Student: This nanobody covers a mostly helical surface of a bacterial DUF4286 domain-containing protein, along with some adjoining loop residues.

The target sequence is: MSASFRRFEILLPRQFNDGQPVPDEMIADTLLVLRQRFGAVSSETQIIRGLWQHEGEVHRDDLVRVFVDVPDLPEHREFFQQFKESLKAKFQQIDIWMTTYPIEIL

The starting nanobody is: QLQLVESGGGLVQPGGSLRLSCEASGFTSGISYMGWYRQAPGKQRELVAFINKNGRTGYADSVKGRFTISRDNAKNTVYLQMNSLRPEDTAIYYCAAEATEEDSPYVYWGKGTPVTVSS

Folding the sequences together gives this model.
Amino acid sequence: MSASFRRFEILLPRQFNDGQPVPDEMIADTLLVLRQRFGAVSSETQIIRGLWQHEGEVHRDDLVRVFVDVPDLPEHREFFQQFKESLKAKFQQIDIWMTTYPIEIL
Amino acid sequence: QLQLVESGGGLVQPGGSLRLSCEASGFTSGISYMGWYRQAPGKQRELVAFINKNGRTGYADSVKGRFTISRDNAKNTVYLQMNSLRPEDTAIYYCAAEATEEDSPYVYWGKGTPVTVSS
């Protein structure tokens, strides 16, 4: 039976909700945590032109996409669920966009 | 029991200085992240500064050059030296810390210490 892998993806904001920039060092710390725990991390700075509406206003965000590929184990899912709460606190966000899906490494 | 206790807040005139302290207790496995946040009345809580276990620091743009974060690992204490204070620095200042639990990166909060800069 071959091991299953999952990708975990996180979209980190580059600005706090009041428009102040997030220090680059905070994003760097997030990458370091994942690299130290899993041995690798990938990141990509993107302008993700997501349009969403709040009280009639259209909003756009600049985001950093961070991802890791790990064996599909319950302890990794549990780690990322808790990591999401840590990131919400550090980045002062009501929510942090985090997704996961199975992958096959060829 | 994990606990963070802030001290050093108070009333100061514009241009003055204050030094905040945050003493952590109960973090027997260590602390991977310590930060200062602040919340003014009617505003969202915002990052002021942080320091990680490797000594890396980061600052909000609004405080760069005026505030300095430092850490005394022997005492599990983080300090925020605040110079050239302005009325807009008026807020309750909260200490935050993340325990070095390998599988449980929770952030703990202190109760806050009020700082008032009167114009």

How should I read the comparisons?

Tutor: All structures and outcomes here are model predictions, untested by experiment. Each mutant is compared with the baseline, the best design so far. Numbering runs sequentially along each chain, without an antibody scheme.

Student: In the binder's CDR1, Y33 rests against target M26 and K90. What does Y33W do?

Tutor: Predicted affinity is far lower, and no reliable binding arrangement emerges. The larger indole ring may not fit the space that tyrosine occupies between those two long side chains.

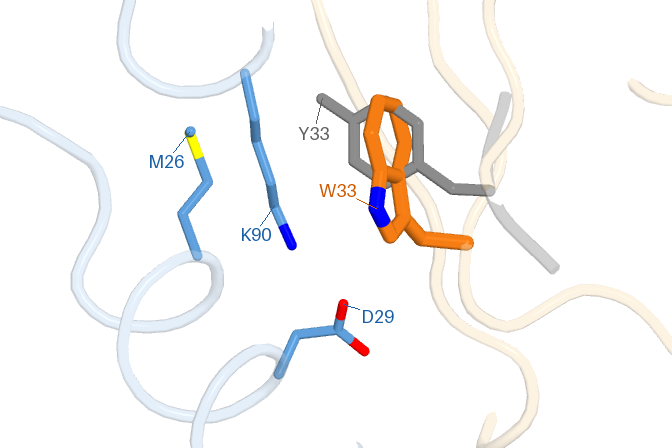
Y33W with target M26, D29 and K90, showing the old side chain in gray, the new one in orange and target residues in blue. Throughout, dashed lines are the polar contacts of just the one model drawn; the text follows the consensus of the predictions, so the two can differ.

Student: T57 in CDR2 only grazes target E25. What about T57R?

Tutor: Predicted affinity increases, and this mutant becomes the baseline. Arginine also only grazes E25, so direct contacts don't explain the gain. Its positive charge may attract that acidic region from a distance.

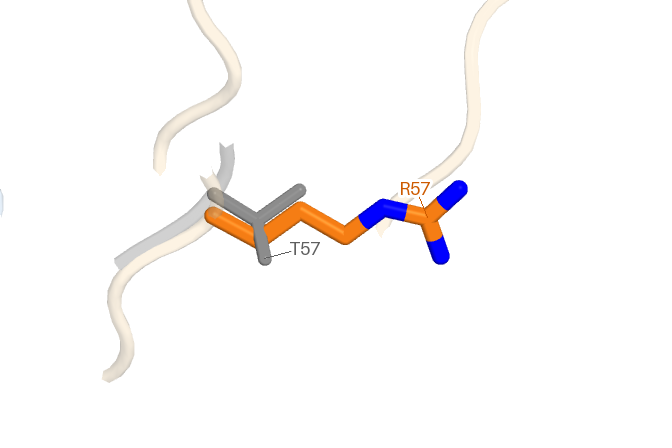
T57R, with no target residue near enough to draw.

Student: V107 in CDR3 lies against target S86 and A89. How does V107R fare?

Tutor: It is predicted to be severely damaging, leaving no convincing complex. Valine is short and nonpolar, and a long, charged arginine probably cannot settle so close to the target helix.

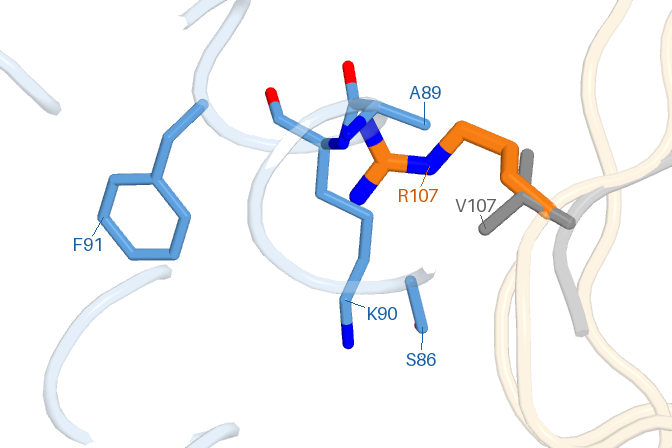
V107R overlaid on the baseline pose, with target S86, A89, K90 and F91.

Student: N54 in CDR2 makes marginal contact with target L32. What happens with N54S?

Tutor: The substitution is predicted to be tolerated, with essentially no change, so the baseline keeps N54. Serine is just as peripheral to L32, suggesting that neither small polar side chain contributes much.

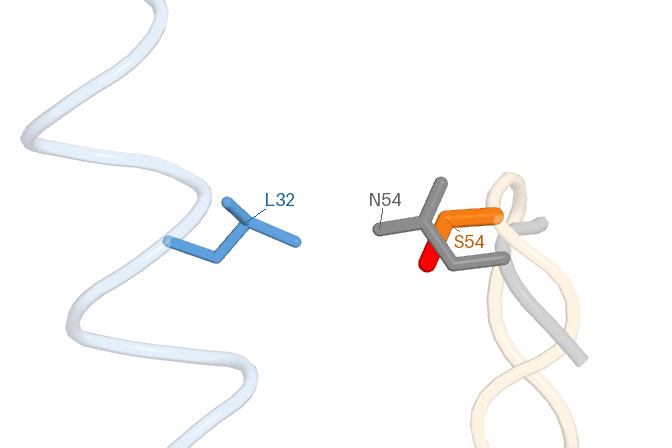
N54S beside target L32.

Student: E98 in CDR3 forms a hydrogen bond to target S86 and a salt bridge with target K90. And E98L?

Tutor: Predicted affinity decreases sharply, and the binder cannot be placed with confidence. Leucine's side chain can make neither interaction, which likely leaves those polar target groups without their partner.

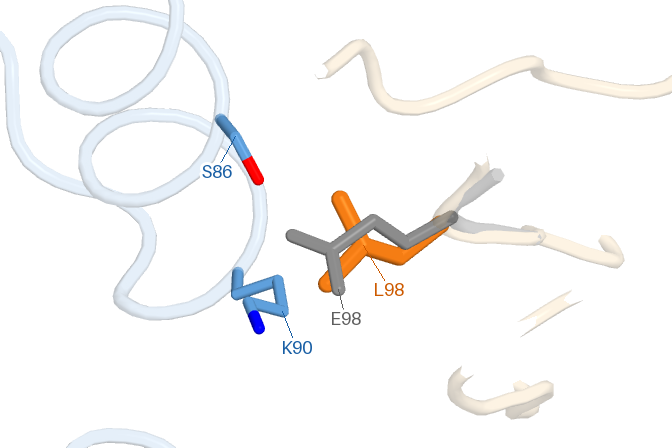
E98L overlaid on the baseline pose, with target S86 and K90.

Student: N52 in CDR2 hydrogen-bonds to target D29. What does N52H do?

Tutor: Predicted affinity is much lower, with no dependable pose. Histidine can donate a hydrogen bond too, but its bulkier ring may put the donor in the wrong place for D29.

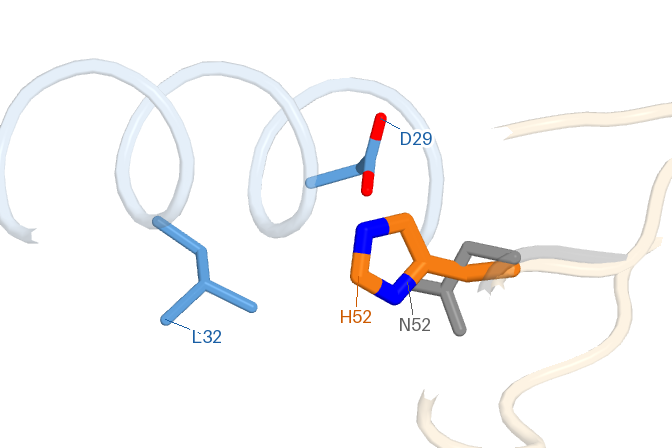
N52H overlaid on the baseline pose, with target D29 and L32.

Student: G58 in CDR2 just brushes target P23 and E25. How about G58I?

Tutor: That is predicted to be very damaging, and no clear binding mode remains. Glycine has no side chain, so branched isoleucine may crowd the target or strain the binder's backbone. Sparse contact need not mean spare room.

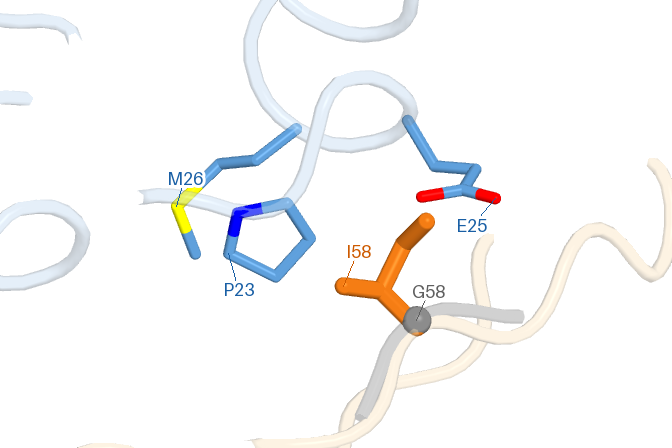
G58I overlaid on the baseline pose, with target P23, E25 and M26.

Student: Returning to binder E98, the partner of target S86 and K90, what about E98Y?

Tutor: There is a large decrease in predicted affinity, and the complex becomes uncertain. Tyrosine offers a hydroxyl but is bulky and neutral. Together with leucine, it suggests that this site depends on a negative charge facing K90.

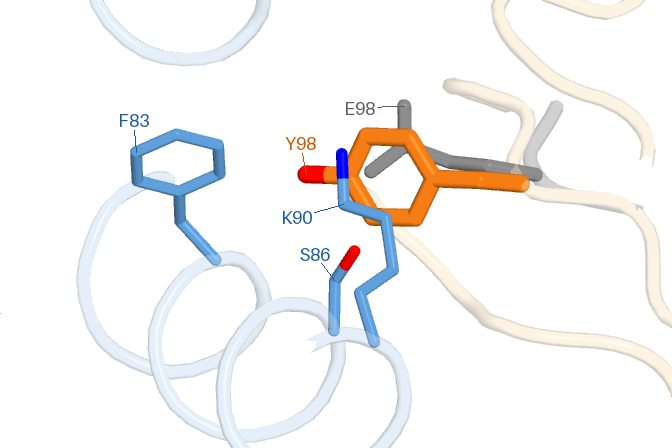
E98Y overlaid on the baseline pose, with target F83, S86 and K90.

Student: Y33L replaces the binder's ring against target M26 and K90 with a smaller nonpolar group. What follows?

Tutor: Predicted affinity is far lower, without a trustworthy pose. Hydrophobicity alone seems insufficient, perhaps because leucine lacks tyrosine's reach and flat face.

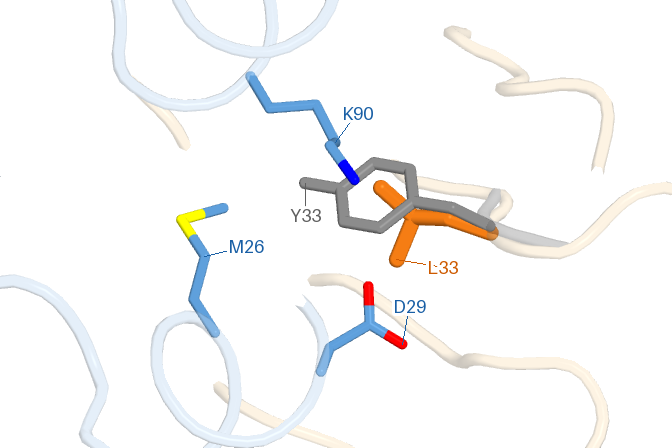
Y33L overlaid on the baseline pose, with target M26, D29 and K90.

Student: And Y33E, which puts an acid where that tyrosine meets target M26 and K90?

Tutor: It is predicted to be highly damaging, and the binder finds no settled position. Glutamate could in principle pair with K90, but it probably covers M26 poorly and may repel nearby target D29. Tryptophan, leucine and glutamate all point to a specific fit for tyrosine.

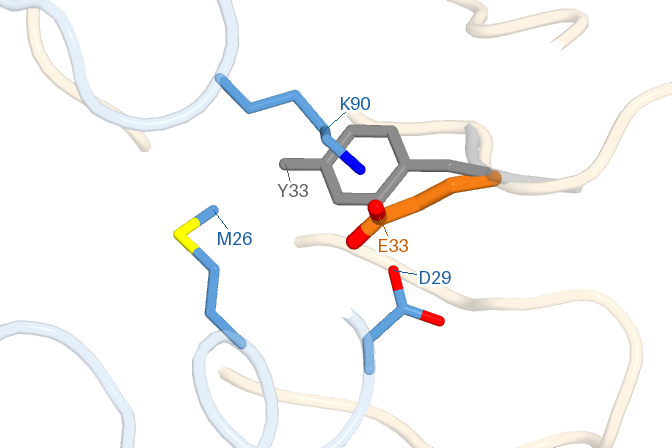
Y33E overlaid on the baseline pose, with target M26, D29 and K90.

Student: What does V107D do to the binder, given valine's packing against target S86 and A89?

Tutor: Predicted affinity decreases steeply, leaving no reliable contacts to inspect. Aspartate is close to valine in size, so length is unlikely to be the whole problem here. Burying either charge probably costs too much lost hydration.

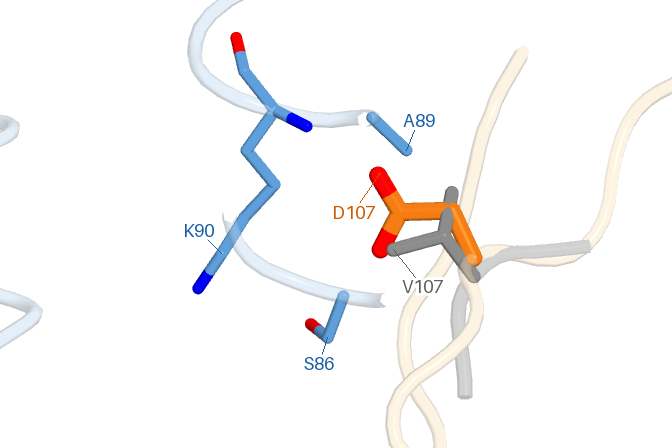
V107D overlaid on the baseline pose, with target S86, A89 and K90.

Student: E102 in CDR3 has a backbone hydrogen bond to target R37 in the starting design, but no persistent contact in the baseline. What about E102D?

Tutor: It is predicted to be advantageous and joins T57R in the baseline. Aspartate has no persistent contact either, but binder P105 gains a backbone hydrogen bond to target Q82 and packing against target S86. The shorter side chain may act indirectly, by changing how the loop sits.

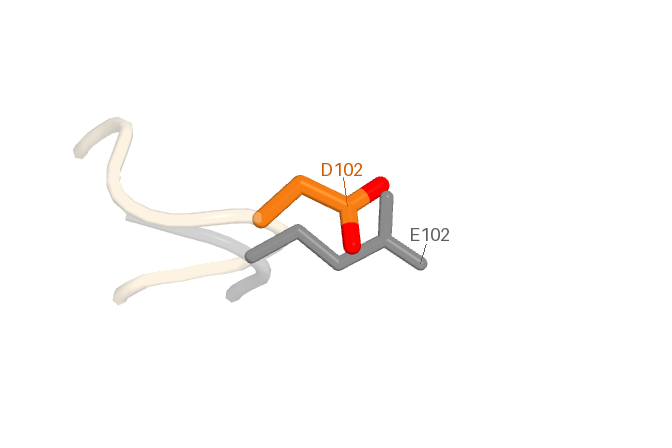
E102D, with no target residue within drawing range.

Student: V107Q puts a neutral amide where the binder's valine meets target S86 and A89. How does it compare?

Tutor: Predicted affinity is lower, so valine stays. Glutamine hydrogen-bonds to S86 and still touches A89, but packing is lost between binder Y37 and target K90, and between binder P105 and S86. The new bond apparently fails to offset a looser fit. As with arginine and aspartate, compact nonpolar valine seems better suited.

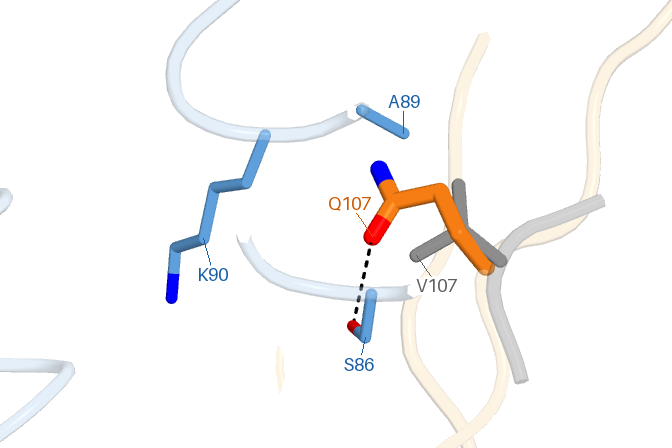
V107Q with target S86, A89 and K90.

Student: F50 in CDR2 sits against target E25 and M26. What happens with F50R?

Tutor: Predicted affinity is much lower, and no credible pose emerges. Arginine might complement E25, but that presumably cannot replace a nonpolar ring lying against methionine.

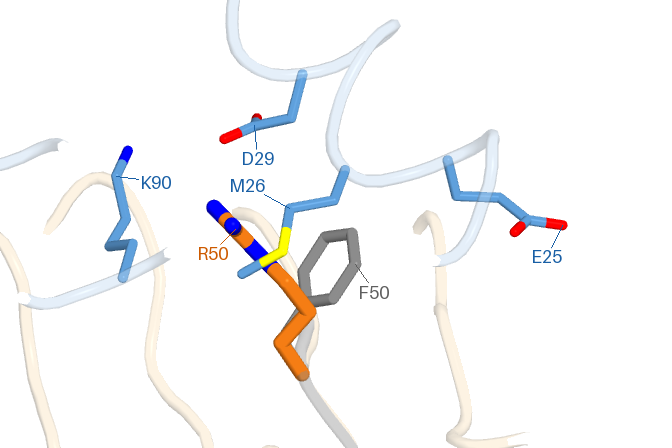
F50R overlaid on the baseline pose, with target E25, M26, D29 and K90.

Student: S104 in CDR3 contacts target Q82. What does S104L do?

Tutor: Predicted affinity is higher, and the substitution is carried into the baseline. Leucine keeps the Q82 contact and also reaches target E78 and F79. It likely buries more of the helix surface, with the F79 ring as a natural nonpolar partner.

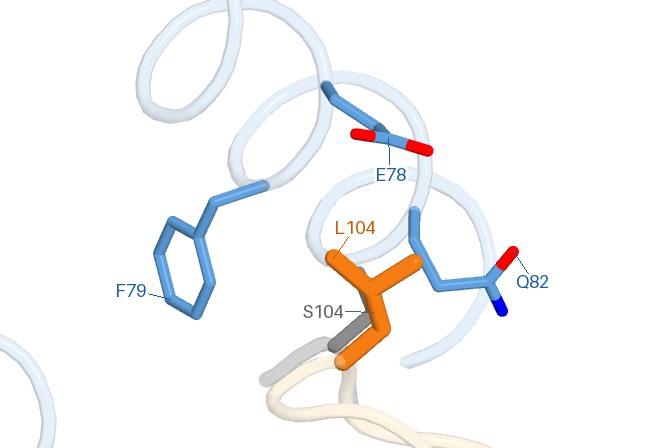
S104L with target E78, F79 and Q82.

Student: Binder R57 makes only glancing contact with target E25. How about R57K?

Tutor: Predicted affinity is about unchanged, and the baseline keeps arginine. Lysine has the same glancing contact, consistent with positive charge mattering more here than exact shape.

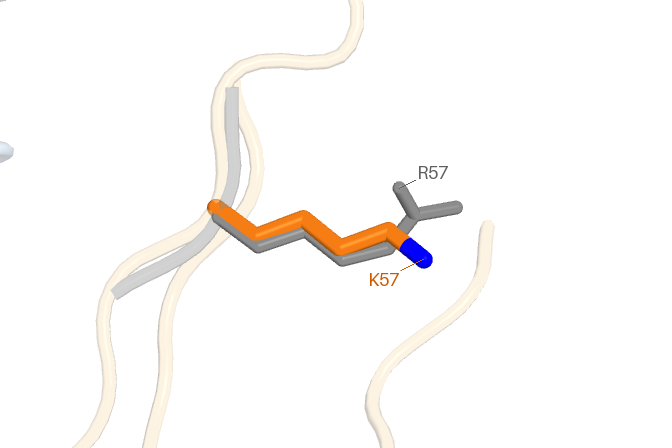
R57K, with no target residue close enough to show.

Student: Which design is best overall?

Tutor: The one carrying T57R, E102D and S104L. Its predicted affinity is far higher than that of the start, and its interface is modelled with confidence.

Its sequence is: QLQLVESGGGLVQPGGSLRLSCEASGFTSGISYMGWYRQAPGKQRELVAFINKNGRRGYADSVKGRFTISRDNAKNTVYLQMNSLRPEDTAIYYCAAEATEDDLPYVYWGKGTPVTVSS

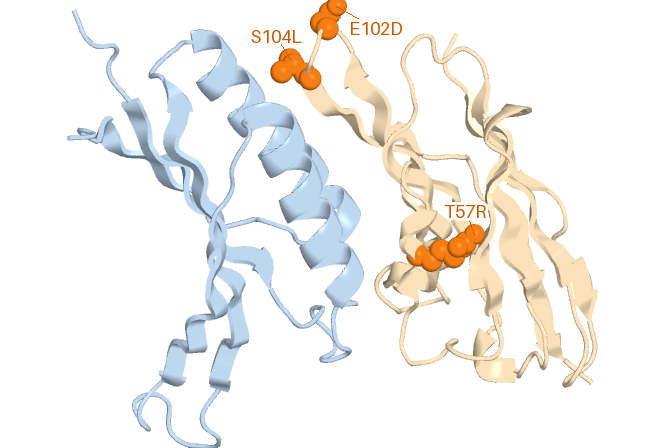
The whole final complex, with the target in pale blue, the binder in pale orange and the side chains changed by T57R, E102D and S104L as orange spheres.

Student: So what does this target want from a binder?

Tutor: The predictions favor the binder's aromatic Y33 and F50 against target M26, a small amide at binder N52 for target D29, and acidic binder E98 for target S86 and K90. They also favor leaving binder G58 small and V107 compact and nonpolar.

Along the target helix bearing F79 and Q82, they favor the binder's nonpolar L104 beside P105, with D102 perhaps helping to position that loop. At the edge, either arginine or lysine suits binder position 57. The modelled interface also has binder Y37 and R45 meeting target Q92, binder L47 against target F16, P23 and M26, and binder D103 salt-bridging target R37, though no mutant probes them.

The predictions argue against resizing Y33, enlarging N52 or G58, removing the charge of E98, or putting charged groups at the binder's packing positions 33, 50 and 107, even with an opposite charge nearby on the target.